Interviewer: What surface of the target does this nanobody cover? The target is a VapC9 PIN-like domain-containing protein from a Candidatus Woesearchaeota archaeon.

Its sequence is: MKRIILDTNTLLIPSQCRVDIFSELERVCLFPFEVFTISQAIKELGIILGSGKGKDHRAAALAIAMVKRSNIGIADSPPSLDADKALLAVGKEKDTIIATQDQELKRMLKKQGTPVITLRSKKYFILLNAPW

The starting nanobody is: QVQLQESGGGLVQPGGSLRLSCSASGSIYGIVLTGWYRQALGKQRELVANIISGDDTEYIDSVKGRFTISRDNAKNMVYLQMNSLKPEDTAVYFCNAVKIELGPKVYLKDYWGQGTQVTVSS

Folding the sequences together gives this model.
């Protein structure tokens, strides 16, 4: 069973790009998987909601609704680390795939051998760095 | 701690209307979703309607055009206006709130009311 860990920006994709990320995950992941995020991502969404403004506020609220409606789990992550460092740490665990658009995070995940899911052309997911 | 209390359920004939109310009290700051679920006998609890922060509302297809969710922030109340009721709307209706809980780990927590019975029969 693979674990797919979504970062904050990936949670925002459905509202920002009108992409059904679960349909894309099913298309790209030809293996059994479960979907998670980390508590730092929920915290970041909460900060955006607290600012109370505009498109970003609405996108964060819709992301939270998606987390609840789609039963996205919260994976254990070191609570003292910021989001990027937590994703790198969690990404070292067996059967873990990180979904992110962040170019620096993708570079670091590649360096440590962690598979990455990322959005291309604001339209579809691809799976990178998979050793299988 | 969030406490939710529903009211307004009852028995109505097909085509009738009911208005459900939900009051929220306690540590209500940090609530990010409020809404209504229902559970019919022998079925799983299902979403009926949500208010997402701002003006965004969400309804399941079977209630669109008949049910309206609304909020009064000054009173910490959420309402479900149910019109043109059908026998298939018979269920226990639950108020729900989702809160971001802060602590060593940040997570989303559901709060539920005790439920109110809605019965639609001739």
């Amino acid at each position: 069973m693979k674990r797919i860990i979504l970062d904050t920006n990936t949670l925002l994709i459905p509202s920002q790009c009108r992409v059904d990320i679960f349909s894309e995950l099913e298309r790209v992941c030809l293996f059994p998987f479960e979907v998670f995020t980390i508590s730092q991502a929920i915290k970041e969404l909460g900060i955006i909601l607290g600012s109370g403004k505009g498109k970003d506020h609405r996108a964060a609220a819709l992301a939270i609704a998606m987390v609840k409606r789609s039963n996205i789990g919260i994976a254990d992550s070191p609570p003292s680390l910021d989001a990027d460092k937590a994703l790198l740490a969690v990404g070292k665990e067996k059967d873990t795939i990180i979904a992110t658009q962040d170019q620096e995070l993708k570079r670091m995940l590649k360096k440590q051998g962690t598979p990455v899911i990322t959005l291309r052309s604001k339209k579809y997911f691809i799976l990178l760095n998979a050793p299988w | 701690q969030v406490q939710l209390q529903e009211s307004g359920g009852g028995l109505v004939q097909p085509g009738g209307s009911l208005r459900l109310s939900c009051s929220a009290s306690g540590s209500i700051y940090g609530i990010v979703l409020t809404g209504w679920y229902r559970q019919a006998l022998g079925k799983q609890r299902e979403l009926v309607a949500n208010i997402i922060s701002g003006d965004d509302t969400e309804y399941i297809d079977s209630v669109k055009g008949r049910f309206t969710i609304s909020r009064d922030n000054a009173k910490n109340m959420v309402y479900l206006q149910m019109n043109s009721l059908k026998p298939e709307d018979t269920a226990v209706y639950f108020c729900n709130a989702v809160k971001i809980e802060l602590g060593p780990k940040v997570y989303l927590k559901d709060y539920w009311g005790q439920g109110t019975q809605v019965t639609v029969s001739s």

Designer: A mostly helical face, where hydrophobic side chains and small alanines lie among lysines and arginines. Every structure and binding outcome here is computed, with none measured in the lab. Residues are numbered sequentially along each chain, without an antibody scheme.

Interviewer: Does L33I/I52R/P104I make it a better binder?

Designer: No, it is predicted to be a far worse one. In the starting binder, L33 in CDR1 rests against target A65 and K68, I52 in CDR2 covers target A61 and A65, and P104 in CDR3 grazes target P79. The variant cannot be placed reliably. A charged arginine probably suits the alanine patch poorly, but any of the mutations could be responsible.

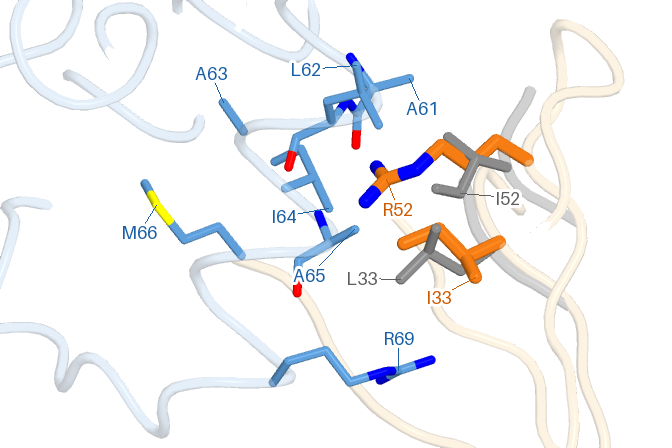
I52R and L33I laid onto the earlier pose near target A61, I64 and A65, with old side chains gray, new ones orange and target residues blue. Each close-up shows one of several predicted models, with close polar atoms joined by dashes; the discussion ignores those that don't recur across predictions.

Interviewer: If we introduce V98D, should we expect an improvement?

Designer: No, expect a steep decline. The binder's V98, in CDR3, lies against target K68, and with aspartate no dependable pose emerges. An acid beside a lysine sounds attractive, but much of lysine is hydrocarbon. The valine may cover that stretch, where an aspartate would have to shed water without necessarily reaching the charged tip.

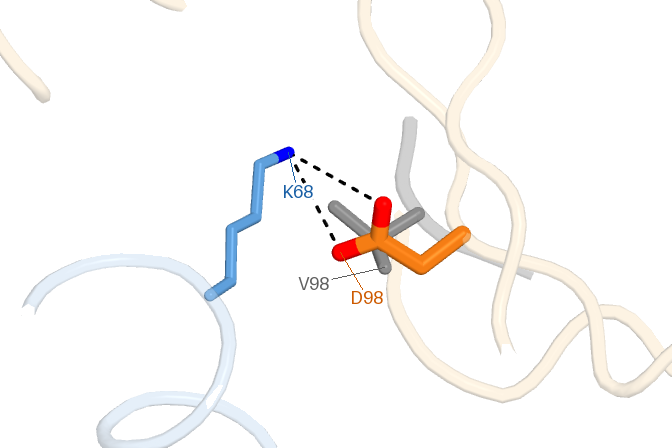
V98D beside target K68.

Interviewer: Where does L102F belong: stronger binder, weaker binder or no change?

Designer: Stronger, by prediction, so it becomes the running best. Neither leucine nor phenylalanine at this CDR3 position holds a consistent contact with the target at this stage. The ring offers a broader nonpolar surface, but the contacts do not explain the gain.

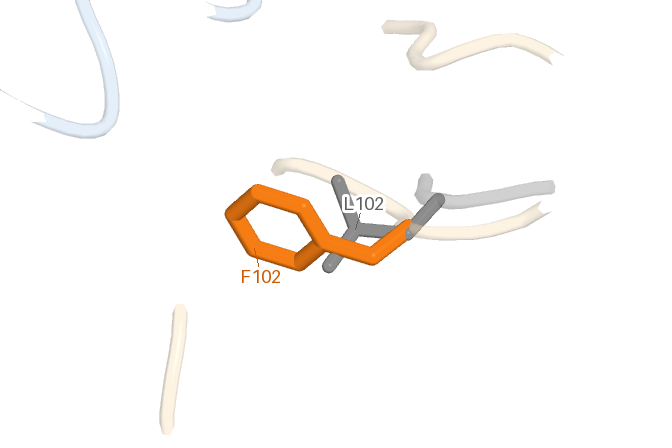
L102F, with no target residue near enough to be drawn.

Interviewer: How would you characterise the effect of adding V106T?

Designer: Favourable: modelled binding improves, and it joins L102F in the running best. Threonine is about the size of valine and keeps this CDR3 position against target I42 and K43, while adding a hydroxyl. The binder's F102 now also settles onto target K43 and G46, so the benefit may come from a subtle reseating of the loop.

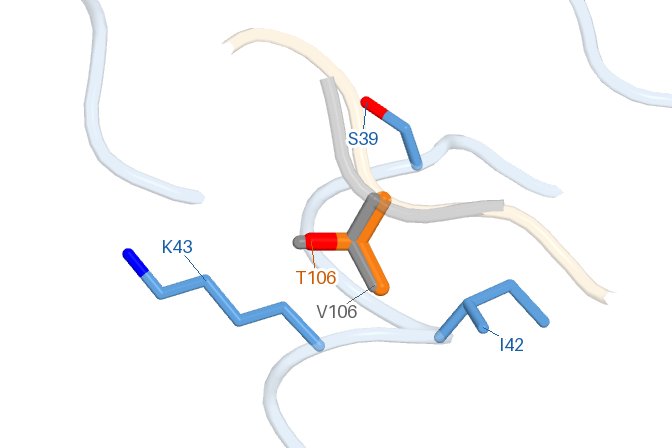
V106T with target S39, I42 and K43.

Interviewer: K105N: keep or toss?

Designer: Either, since predicted binding is about the same. The binder's K105, in CDR3, forms a salt bridge with target D76 and leans on target P79. Asparagine trades these for a hydrogen bond to target S39. The exchange may be even, or the salt bridge may be worth little. The running best retains lysine.

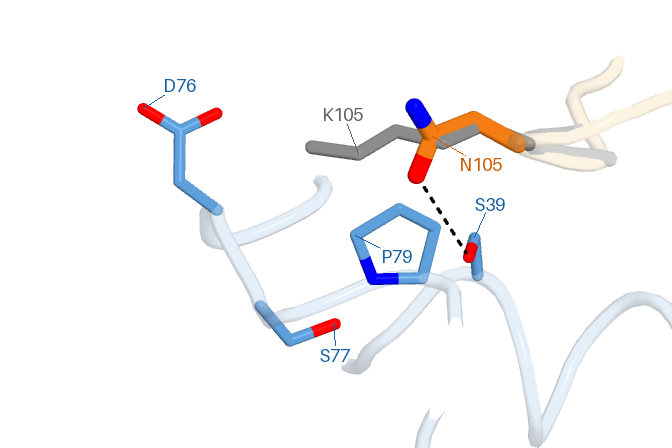
K105N among target S39, D76, S77 and P79.

Interviewer: What do you predict F102H does to complex formation?

Designer: It is predicted to be disfavoured, so phenylalanine stays. The phenyl ring lies over target K43 and G46, whereas histidine finds no lasting contact. Glycine leaves the helix backbone exposed, which probably suits a broad nonpolar ring better than a smaller, more polar one.

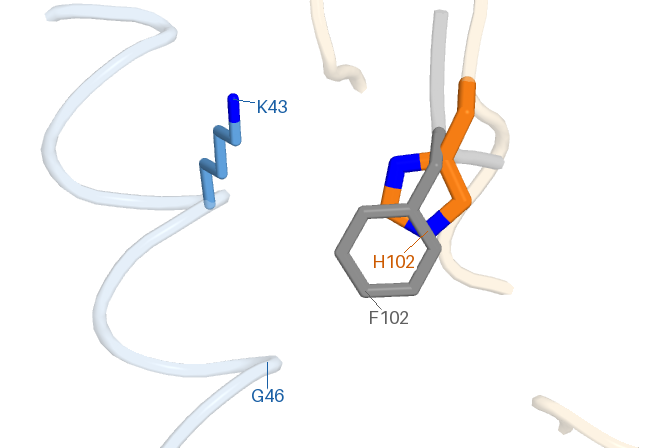
F102H beside target K43 and G46.

Interviewer: Does V32A/P104D/K105N make a better binder?

Designer: No, predicted binding is much the same, and the running best stands. In CDR1, alanine keeps valine's contact with target I64 but no longer reaches target L49. The binder's D104 and N105 only brush the surface, and the bridge to target D76 goes, as does the packing of binder D56 against target R58. In return, binder I100 meets target G46, and binder T106 gains a backbone hydrogen bond with target S39. Gains and losses may cancel.

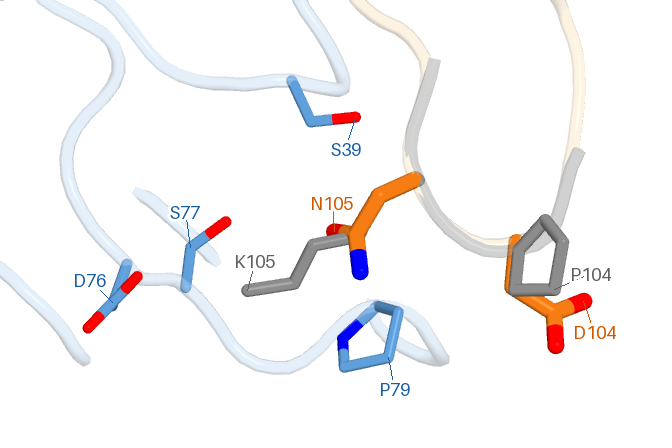
K105N and P104D near target S39, D76, S77 and P79.

Interviewer: Should we expect I52Y to improve things?

Designer: No, expect a large drop. The binder's I52 fits against target A61, L62 and A65. Tyrosine keeps the latter two but loses A61, and the binder's framework L47 parts from target R69. My inference is that the long ring is too bulky here and shifts the nanobody on the helix.

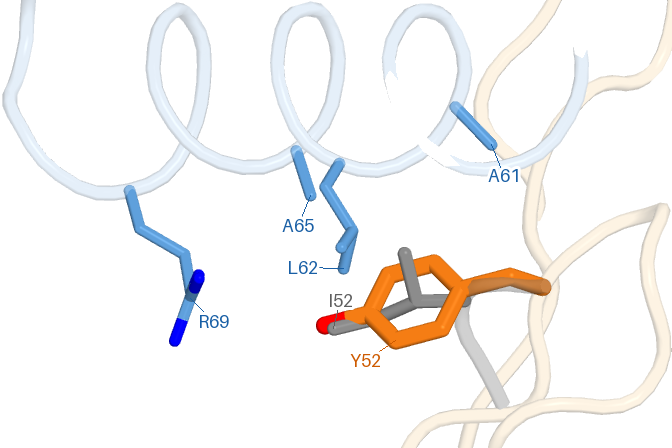
I52Y with target A61, L62, A65 and R69.

Interviewer: Is L33N stronger, weaker or unchanged?

Designer: Much weaker, by prediction. Leucine sits against target A65 and K68, while asparagine merely skims target A61, I64 and A65. The two side chains branch alike, but a polar amide probably cannot replace leucine's hydrophobic packing. Because this mutation comes alone, it shows that binder position 33 matters in its own right.

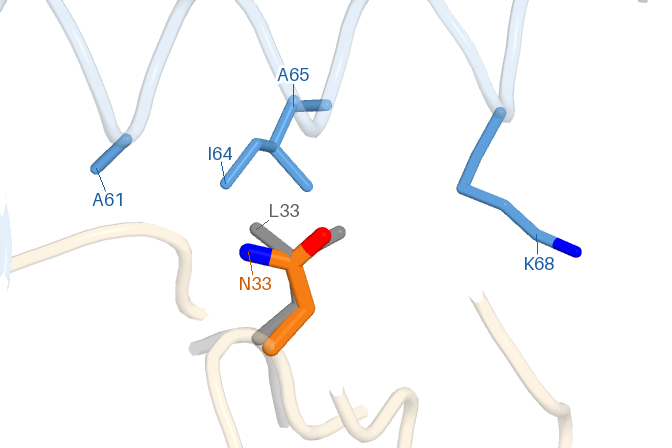
L33N facing target A61, I64, A65 and K68.

Interviewer: Characterise the effect of V98E/P104R/K105H.

Designer: Strongly unfavourable for computed binding. In the running best, these CDR3 positions pack against target K68, graze target P79 and pair with target D76, respectively. The variant has no trustworthy pose from which to read new contacts. I suspect the glutamate, since an acid at binder position 98 is damaging alone in V98D, though the other mutations may contribute.

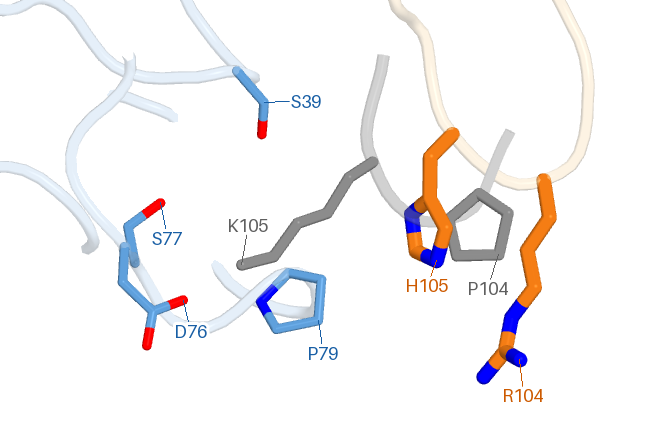
K105H and P104R laid onto the earlier pose near target S39, D76, S77 and P79.

Interviewer: Would you keep or toss F102D?

Designer: Toss it; predicted binding worsens. Aspartate gives up the ring's contacts with target K43 and G46 and forms no stable salt bridge with that lysine. Binder L47 also loses target R69. As with histidine, nonpolar coverage seems to be what is missing, and a complementary charge does not make up for it.

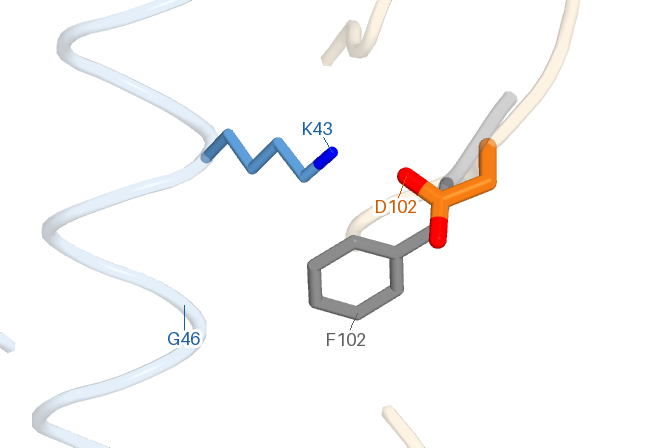
F102D beside target K43 and G46.

Interviewer: What is the outlook for complex formation with L33V/E58Y/F102L?

Designer: It is predicted to be heavily disfavoured. The shorter valine holds target A65 but loses target K68. In CDR2, binder E58 has a salt bridge with target R69, which tyrosine replaces with simple packing. Leucine at 102 lacks the ring's hold on target K43 and G46, and binder I52 slips off target A65. With so many losses together, no single mutation can take the blame.

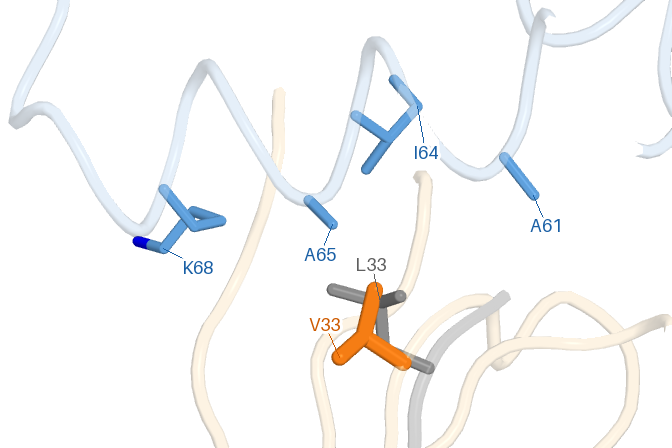
L33V with target A61, I64, A65 and K68.

Interviewer: Does V32A/I52L/D55N make this a better binder?

Designer: Yes, it is predicted to, and all three mutations enter the running best. Leucine covers target A61, L62 and A65 as isoleucine does. Alanine again keeps target I64 and lets go of target L49, while CDR2 position 55 has no regular contact either way. Elsewhere, binder S53 gains target H57 and binder I100 gains target G46. The loops may settle more snugly, but the credit cannot be divided, and V32A also appears in a neutral variant.

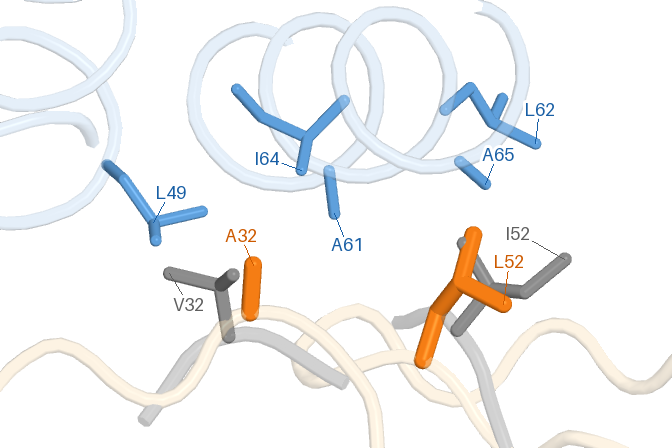
I52L and V32A with target L49, A61, L62, I64 and A65.

Interviewer: If we introduce L33I/G54R/K105N, should binding improve?

Designer: No, expect it to fall sharply. Isoleucine keeps leucine's contact with target A65 and adds target I64. In CDR2, binder G54 lies just within reach of target H57, R58 and A61, yet arginine engages nothing steadily. Binder S53 loses its hydrogen bond and packing with target H57, binder D56 leaves target L62, and K105N removes the bridge to target D76. K105N is neutral in an earlier background, so I suspect that arginine disturbs CDR2, although L33I could matter too.

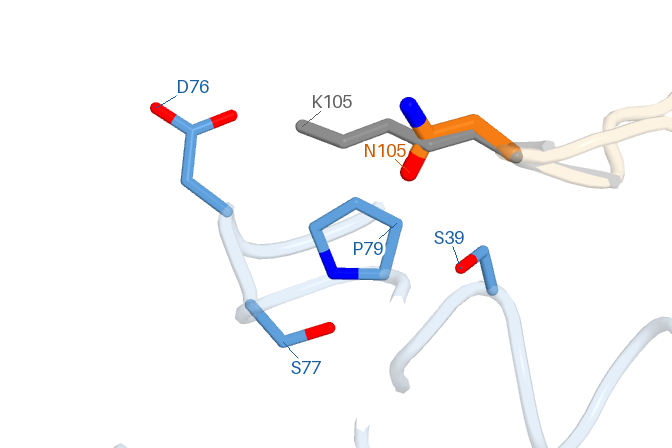
K105N near target S39, D76, S77 and P79.

Interviewer: Which bin does T106M fall into: stronger, weaker or no change?

Designer: Far weaker, according to the prediction. Threonine nestles against target I42 and K43, and with methionine the complex has no convincing arrangement. Valine and threonine both fit here, which suggests room for a short, branched side chain and too little for a long one.

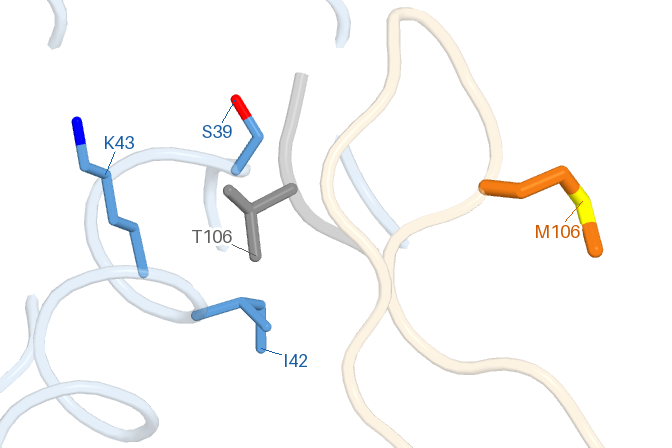
T106M laid onto the earlier pose beside target S39, I42 and K43.

Interviewer: Which design comes out best overall?

Designer: The one carrying V32A/I52L/D55N/L102F/V106T. It is predicted to bind far better than the start, and its interface is modelled with confidence.

Its sequence is: QVQLQESGGGLVQPGGSLRLSCSASGSIYGIALTGWYRQALGKQRELVANILSGNDTEYIDSVKGRFTISRDNAKNMVYLQMNSLKPEDTAVYFCNAVKIEFGPKTYLKDYWGQGTQVTVSS

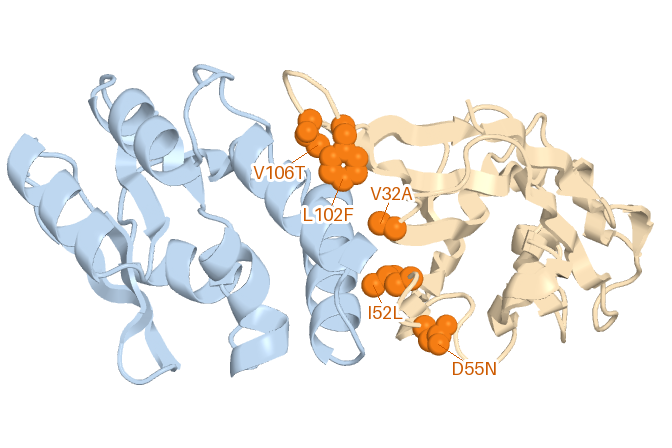
The whole final complex, with the target pale blue, the binder pale orange and side chains that differ from the start as orange spheres.

Interviewer: So what does this target want from a binder?

Designer: The predictions favour medium-sized aliphatic side chains along the helix from target A61 to K68: leucine at binder positions 33 and 52, and valine at 98. On the neighbouring helix, they favour a compact threonine at binder 106 against target I42 and K43, and phenylalanine at binder 102 over target K43 and G46. Binder A32, I100 and L108 complete the packing around target I64, though the last two are never varied.

Polar contacts surround this centre. Binder S53 hydrogen-bonds to target H57, and binder D56, E58 and D110 pair with target R58, R69 and K68, respectively, although none is tested alone. The bridge from binder K105 to target D76 looks replaceable.

The predictions argue against acids at binder 98 or 102 despite the nearby lysines, against polar replacements at 33 or 102, and against extra bulk at 52 or 106. Shifting the branch point at 33 or replacing glycine at 54 also looks risky, on evidence from combined mutations only. Overall, they favour closely fitted nonpolar packing in the middle, with charges kept where they can reach a partner.